# Nanobody substitutions against para-aminobenzoate synthase component II

The site on this alphaproteobacterial para-aminobenzoate synthase component II posed a problem of mixed chemistry. Nonpolar side chains lay among charged ones and beside an exposed strand, so a binder had to cover greasy surface while accommodating polar groups that would otherwise meet water.

Target sequence: MFILIDNYDSFTWNLWHFLSDLGARVEIIRNDAATADDIITRAPQGIIVSPGPGTPDDAGITIDLIRAAKGKIPLLGVCLGHQALAVAFGASIMRVDPPVHGKLSMVKRTYSNAVVTDIFANCPEDFPVTRYHSLVVDEATLPDELTVTARTAAGAIMGLSHCQAELHGVQFHPESIASVAGYRILGNFLKICGHDLPDEDTLAALETQILRLDQRFPDQMHA

Starting nanobody: QVQLVESGGGLVQAGGSLRLSCAASGFTFILAELAWYRQAPGKEREWVAAILEFFGTIRYADSVKGRFTISRDNAKNTVYLQMNSLKPEDTAVYYCNVREIGLDLKITEYWGQGTQVTVSA

This is the structural model for those sequences.
Amino acid sequence: MFILIDNYDSFTWNLWHFLSDLGARVEIIRNDAATADDIITRAPQGIIVSPGPGTPDDAGITIDLIRAAKGKIPLLGVCLGHQALAVAFGASIMRVDPPVHGKLSMVKRTYSNAVVTDIFANCPEDFPVTRYHSLVVDEATLPDELTVTARTAAGAIMGLSHCQAELHGVQFHPESIASVAGYRILGNFLKICGHDLPDEDTLAALETQILRLDQRFPDQMHA
Amino acid sequence: QVQLVESGGGLVQAGGSLRLSCAASGFTFILAELAWYRQAPGKEREWVAAILEFFGTIRYADSVKGRFTISRDNAKNTVYLQMNSLKPEDTAVYYCNVREIGLDLKITEYWGQGTQVTVSA
């Protein structure tokens, strides 16, 4: 059982669908429908934090939940959730001008030879991702506890992981068309949580569908 | 501009083999899926096999699994479909298909003109 914290994101159901395709049972809870202690007490196998509008400070329980999950429950933050991970440990957020609005970018892994806890395991060194965001983590404010795990060629932080806990974040959208490593990244997180993935034929079918998500989720591909 | 030209079709007896080729030109791919489809007389076009280029992930329709092999030669910009143990039910026009996504996330789909495969009893 997994919990997906919905930060009122228009595309939360894509993220739910990707996780469900990987065999995860996922309960969606809005960021204002429970307390962080309620979520921790439920003892889910893992927590996923959705994208969303605004800043991490406007995202209900999200920052409190990330702090409470440290050392207890694995957590993956996506877009806004990635930014909330950074804020939870003392980093600041800055505006990107112009904002990134529905763009494909190449991302390079910056974390060498990852072990079992690497959410980019079995991903190429370079891979394409879909980006939708007006905010990024201010690297100058990044605390020692957080390690940069991926960047664009221009150096923008695209991934973070906590150095001592299973707290991970990605600035990009693994649940979107053209994020061809999305099932691998989400699957790697689910494996960190002790979840058994579907067989190889099922995973291959899912990967070949990524370039056809416009046919599966037509309303969710509009920029 | 991407252009797709199929070749290698023809008449073959049941149990025989053919190798289809799709010559591709004008590629500027960021991400692409390369596929074969077929259309028998009076039927809808159906998917046969695909490669997701980035990972090399390959899938086959159940009706051809174990008999057909899709492959690509990057040096020649050519996609192949090796068809073994052919059956009369495989009779169709075979189409090469490319579906790509650009930097702006726009989807473009390309089709070849098709090549006829006829399998006699």
């Amino acid at each position: 059982m997994f919990i997906l914290i919905d930060n009122y994101d228009s595309f939360t159901w894509n993220l739910w669908h990707f996780l469900s395709d990987l065999g995860a049972r996922v309960e969606i809870i809005r960021n204002d429908a429970a307390t962080a202690d309620d979520i921790i007490t439920r003892a889910p196998q893992g927590i996923i934090v959705s994208p969303g509008p605004g800043t991490p400070d406007d995202a209900g329980i999200t920052i409190d939940l990330i702090r409470a999950a440290k050392g207890k429950i694995p957590l993956l933050g996506v877009c806004l959730g990635h930014q909330a991970l950074a804020v939870a440990f003392g980093a600041s957020i800055m505006r990107v001008d112009p904002p990134v609005h529905g763009k494909l970018s190449m991302v390079k892994r910056t974390y060498s030879n990852a072990v079992v806890t690497d959410i980019f395991a079995n991903c190429p060194e370079d891979f394409p991702v879909t980006r939708y965001h007006s905010l990024v983590v201010d690297e100058a404010t990044l605390p020692d506890e957080l390690t940069v795990t991926a960047r664009t060629a221009a150096g923008a932080i695209m991934g973070l992981s906590h150095c001592q806990a299973e707290l991970h974040g990605v600035q990009f959208h693994p649940e979107s068309i053209a994020s061809v490593a999305g099932y691998r990244i989400l699957g790697n997180f689910l494996k960190i949580c002790g979840h058994d993935l579907p067989d190889e034929d099922t995973l291959a079918a899912l990967e070949t569908q990524i370039l056809r998500l416009d046919q599966r989720f037509p309303d969710q591909m509009h920029a | 501009q991407v252009q797709l030209v199929e070749s290698g079709g023809g008449l073959v007896q049941a149990g025989g083999s053919l190798r289809l080729s799709c010559a591709a030109s004008g590629f500027t791919f960021i991400l692409a899926e390369l596929a074969w489809y077929r259309q028998a007389p009076g039927k809808e076009r159906e998917w046969v096999a695909a490669i997701l280029e980035f990972f090399g992930t390959i899938r086959y329709a159940d009706s051809v699994k174990g008999r057909f092999t899709i492959s690509r030669d990057n040096a020649k910009n050519t996609v192949y479909l090796q068809m073994n143990s052919l059956k009369p039910e495989d009779t169709a026009v075979y189409y090469c298909n490319v579906r790509e996504i650009g930097l702006d996330l726009k989807i473009t789909e390309y089709w070849g003109q098709g090549t006829q495969v006829t399998v006699s009893a």

All structures were modelled, and their effects on binding were computed rather than measured. Numbering is sequential along each chain and follows no antibody scheme. Each mutant was built on and compared with the template, the best design up to that point. Substituted residues are the binder's, and their contact partners are the target's.

## The strand at target L104 and the helix at T208

The first mutant combined L31Y, L52I and L103Y. L31 had touched L104, P128, A178, V180 and L211, L52 had rested on E207, T208 and L211, and L103 had shared a backbone hydrogen bond with L104. Computed binding went down. No reliable pose emerged to show which substitution was responsible.

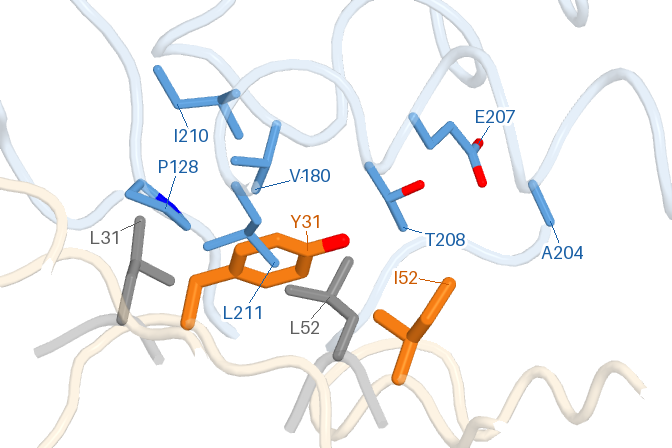
L31Y and L52I are shown near target P128, V180, E207 and L211, with old side chains gray, new ones orange and target residues blue. Each close-up shows one of several predicted models, with close polar atoms joined by dashes; the discussion ignores those that don't recur across predictions.

L52Y, N97Y and L105K altered the same helix contact, an asparagine that grazed R212, and a leucine lying along target G102, K103 and L104. This mutant was a far poorer predicted binder. Its placement was uncertain, so crowding by the tyrosines remained a conjecture.

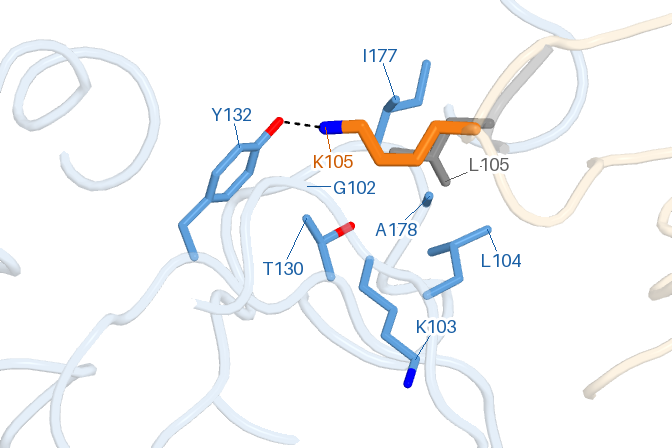
L105K is shown with target G102, K103, L104 and T130.

R59H, made alone, replaced a CDR2 arginine that lay against A204, A205 and T208. The substitution was expected to enhance affinity, and the mutant became the template. Histidine kept those contacts and added D201, although binder L31 and I101 lost some nonpolar contacts. The compact ring may have fitted this shallow helical face better than a long, flexible side chain.

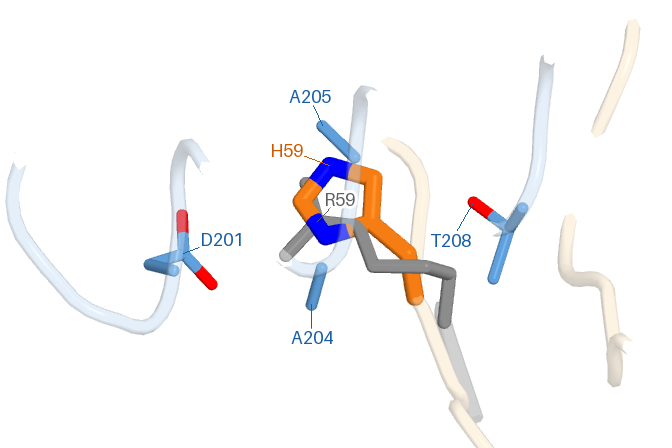
R59H is shown beside target D201, A204, A205 and T208.

E33L, R99F and L103R came next. E33 had formed a salt bridge with R212, R99 had paired with D214 and bonded to the L211 backbone, and L103 had adjoined L104. Computed binding fell sharply. Without a dependable pose, the loss of salt bridges could not be separated from the new charge at position 103.

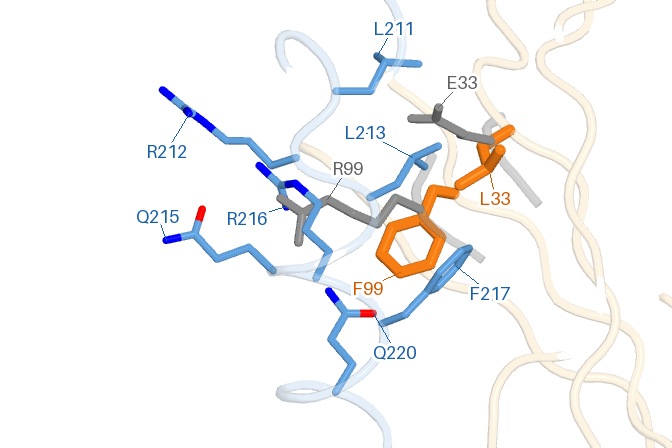
E33L and R99F are shown near target L211, R212 and Q215.

## CDR2 and the patch around target P128

F54I was paired with L103R, changing the L104 contact and a ring that had covered P124, F127, P128 and V180. The pair was expected to reduce affinity greatly. The model gave no clear binding mode, but the recurrence of L103R suggested that arginine suited the strand poorly.

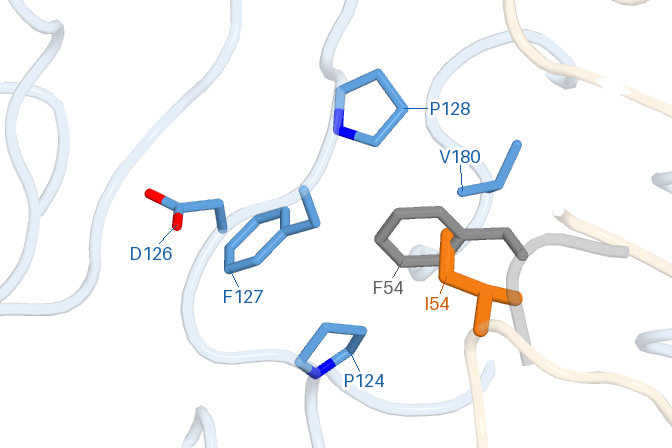
F54I is shown with target P124, F127, P128 and V180.

L52V and F54W shortened a leucine that touched E207 and I210 in this template and enlarged the ring over P128. A much poorer predicted binder resulted. V52 met L211 and W54 additionally reached M106 and D126, but the pose shifted, and binder E33 and Y37 lost their polar bonds to R212. The wider aromatic contact apparently came at the expense of the overall fit.

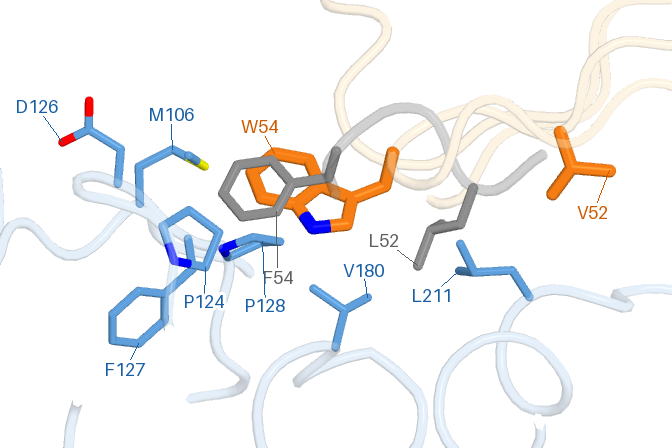
F54W and L52V are shown among target M106, D126, P128 and L211.

L31I, L52P and G102D changed a contact with L104 and P128, the contact with E207 and I210, and a binder glycine at the edge of L104. Predicted affinity dropped steeply, and the complex could not be placed reliably. Introducing proline or removing glycine might have distorted a loop.

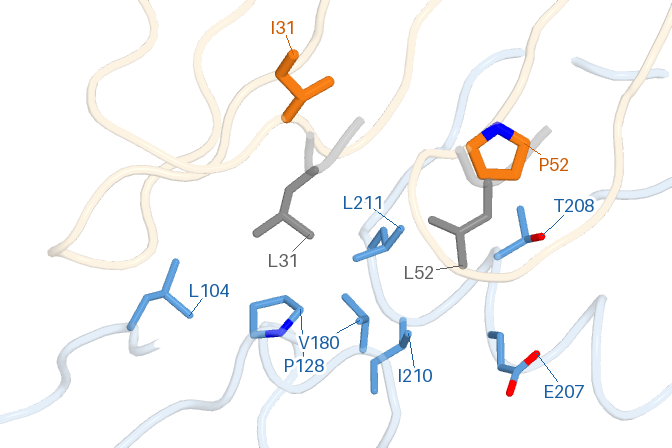
L52P and L31I are shown near target L104, P128, E207 and I210.

Another mutant carried F54W, F55V and I107T. Beside the F54 contact at P128, F55 had covered P124, V180, A181 and R184, while I107 had touched I177 and D214. Computed binding went far down. No trustworthy pose was available, though the smaller residues at 55 and 107 may have left nonpolar surface uncovered.

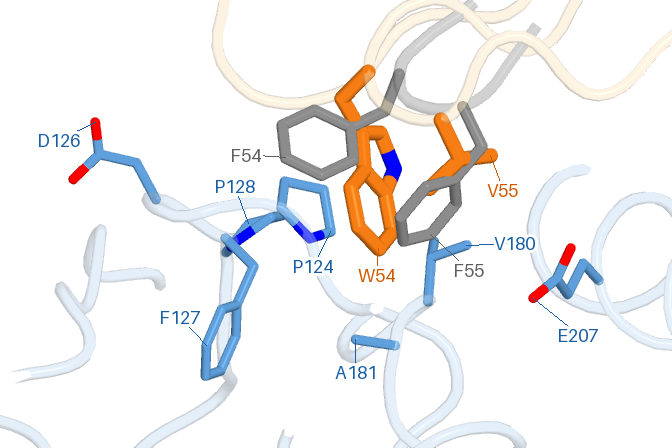
F54W and F55V are shown with target P124, P128, V180 and A181.

## The helical face around target R212

H59F, R99Y and L103N replaced the histidine near D201, the arginine paired with D214 and the leucine against L104. Together they were expected to reduce affinity substantially. The new contacts were unresolved, leaving the lost salt bridge as one of several possible causes.

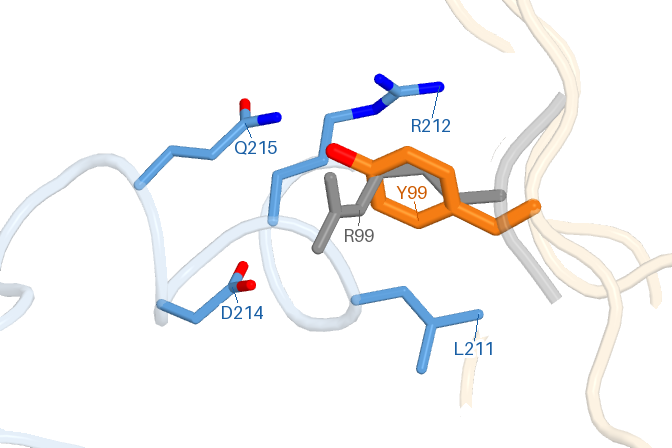
R99Y, laid onto the template's pose, is shown with target L211, R212, D214 and Q215.

A35Y alone enlarged an alanine that only brushed R212. The mutant was a far poorer predicted binder. Although it had no reliable pose, the single substitution suggested that there was too little room here for a ring.

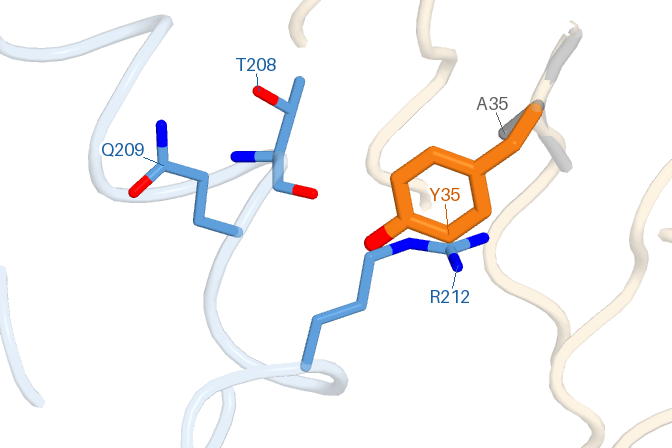
A35Y, laid onto the template's pose, is shown with target T208, Q209 and R212.

## The surface from target P124 to L211

L31M, F54M and I107Y changed both residues resting on P128 and the isoleucine against I177 and D214. Computed binding decreased markedly. M31 retained L104 and P128, M54 lost F127 and V180, and Y107 lay on L211 instead of its former partners. These contacts did not single out a cause.

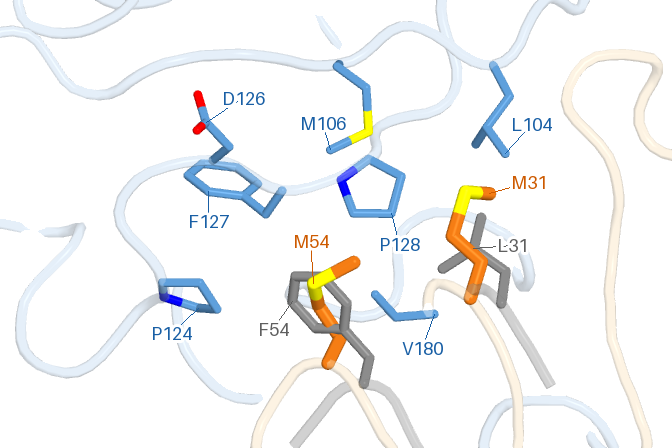
F54M and L31M are shown near target L104, P124, P128 and V180.

E33L, F54I and F55M removed the glutamate paired with R212 and both rings over P124 and V180. Computed binding rose greatly, and all three substitutions entered the template. L33 lay against T208, L211 and R212, I54 touched only P128, and M55 kept the partners of F55 while adding a backbone hydrogen bond to R184. Binder T57 also bonded to R184, and binder W47 met R212.

Leucine may have suited the partly nonpolar helix better than glutamate, and a slimmer CDR2 may have approached R184 more easily, but no substitution was isolated. E33L and F54I had each appeared earlier alongside L103R, which strengthened the suspicion against that arginine.

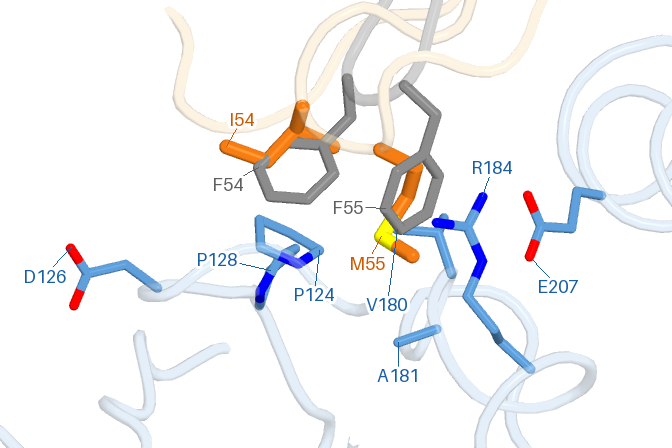
F55M and F54I are shown with target P124, P128, V180 and R184.

## The CDR3 strand contact and the neighbouring helix

T57S and L105F altered a threonine hydrogen-bonded to R184 and E207 and the leucine along target G102 to L104. The pair was expected to reduce affinity. F105 reached further, to T130, A178, M221 and H222, but S57 no longer bonded to R184. The backbone bonds from binder M55 to R184 and binder L103 to L104 also disappeared, losses that probably outweighed the added surface.

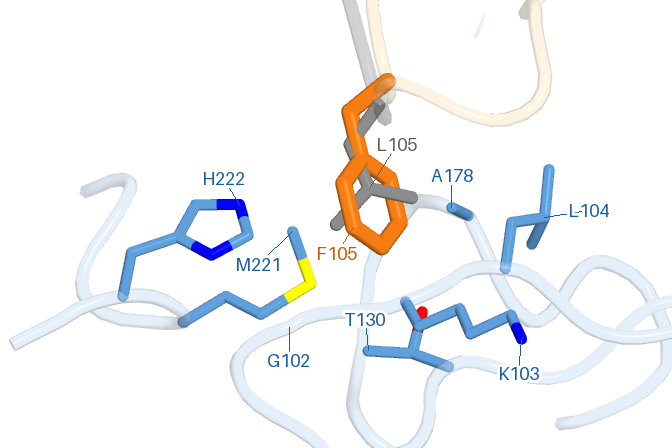
L105F is shown among target K103, L104, T130, M221 and H222.

L31F and L105Y put rings in place of the leucine touching P128, A178, V180 and L211 and the leucine beside K103. Computed binding declined. F31 exchanged A178 for L104, and Y105 hydrogen-bonded to T130 and the target G102 backbone. The same two backbone bonds were lost again, suggesting that a ring at 105 disturbed the seating of the binder.

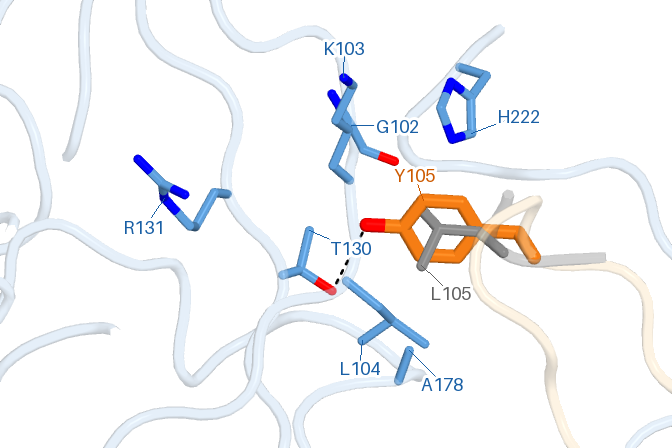
L105Y is shown with target G102, L104, T130 and A178.

L33W and L103W enlarged the leucine on T208, L211 and R212 and the one on L104. This mutant was a better predicted binder and became the template. W33 reached I177, V180 and I210, retained T208 and L211, and hydrogen-bonded to the E207 backbone. W103 preserved the backbone bond to L104 while extending over S105 and M106. Either ring, or both, may have helped by filling available space.

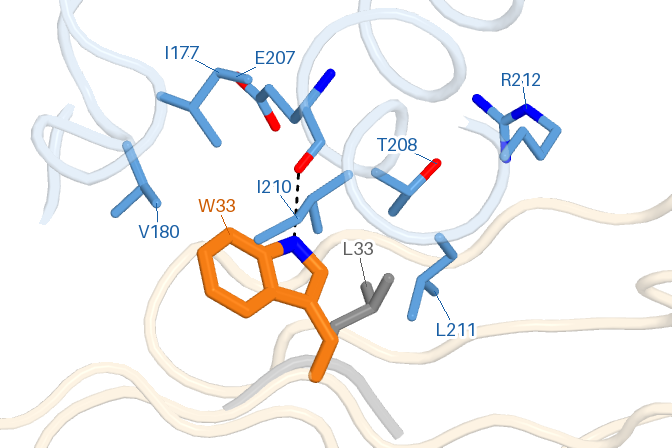
L33W is shown amid target I177, V180, E207, I210 and L211.

G102D, L105Y and I107E changed the binder glycine near L104, the leucine along the strand, and an isoleucine now only skimming I210 and M221. Predicted affinity was greatly reduced. Y105 hydrogen-bonded to T130 and S176, whereas D102 and E107 made almost no contact. Unpaired carboxylates near nonpolar surface may have been costly, although the contacts alone did not explain the size of the drop.

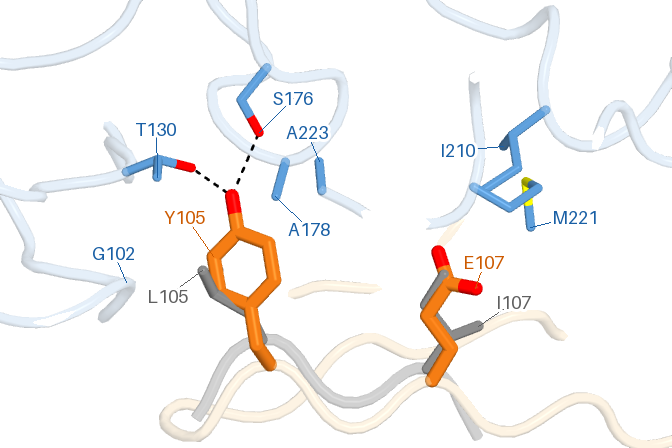
L105Y and I107E are shown near target T130, S176, I210 and M221.

## The assembled interface

The best design carried E33W (by way of leucine), F54I, F55M, R59H and L103W, and was a far better predicted binder than the starting nanobody.

Final sequence: QVQLVESGGGLVQAGGSLRLSCAASGFTFILAWLAWYRQAPGKEREWVAAILEIMGTIHYADSVKGRFTISRDNAKNTVYLQMNSLKPEDTAVYYCNVREIGWDLKITEYWGQGTQVTVSA

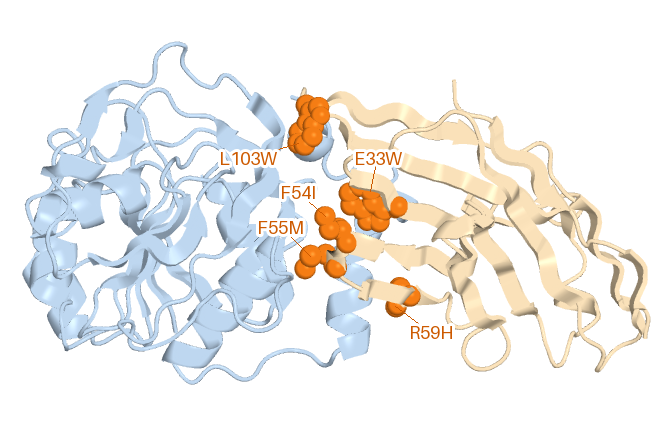
The whole complex is shown with the target pale blue, the binder pale orange and side chains that differ from the start as orange spheres.

The predictions favored large nonpolar side chains at binder positions 33 and 103, with one tryptophan between target V180 and L211 and another along the strand at L104. In CDR2 they favored isoleucine at 54 and methionine at 55 over the proline patch, threonine at 57 bonding to R184 and E207, and histidine at 59 near D201. Leucines remained preferred at 31, 52 and 105, as did arginine at 99, although alternatives there were tested only in combination.

They disfavored tyrosine at 35 and combinations containing a ring at 105, arginine at 103, or acids at 102 and 107. Added contact tended to accompany higher predicted affinity only when the pose and the backbone hydrogen bonds at target L104 and R184 were preserved.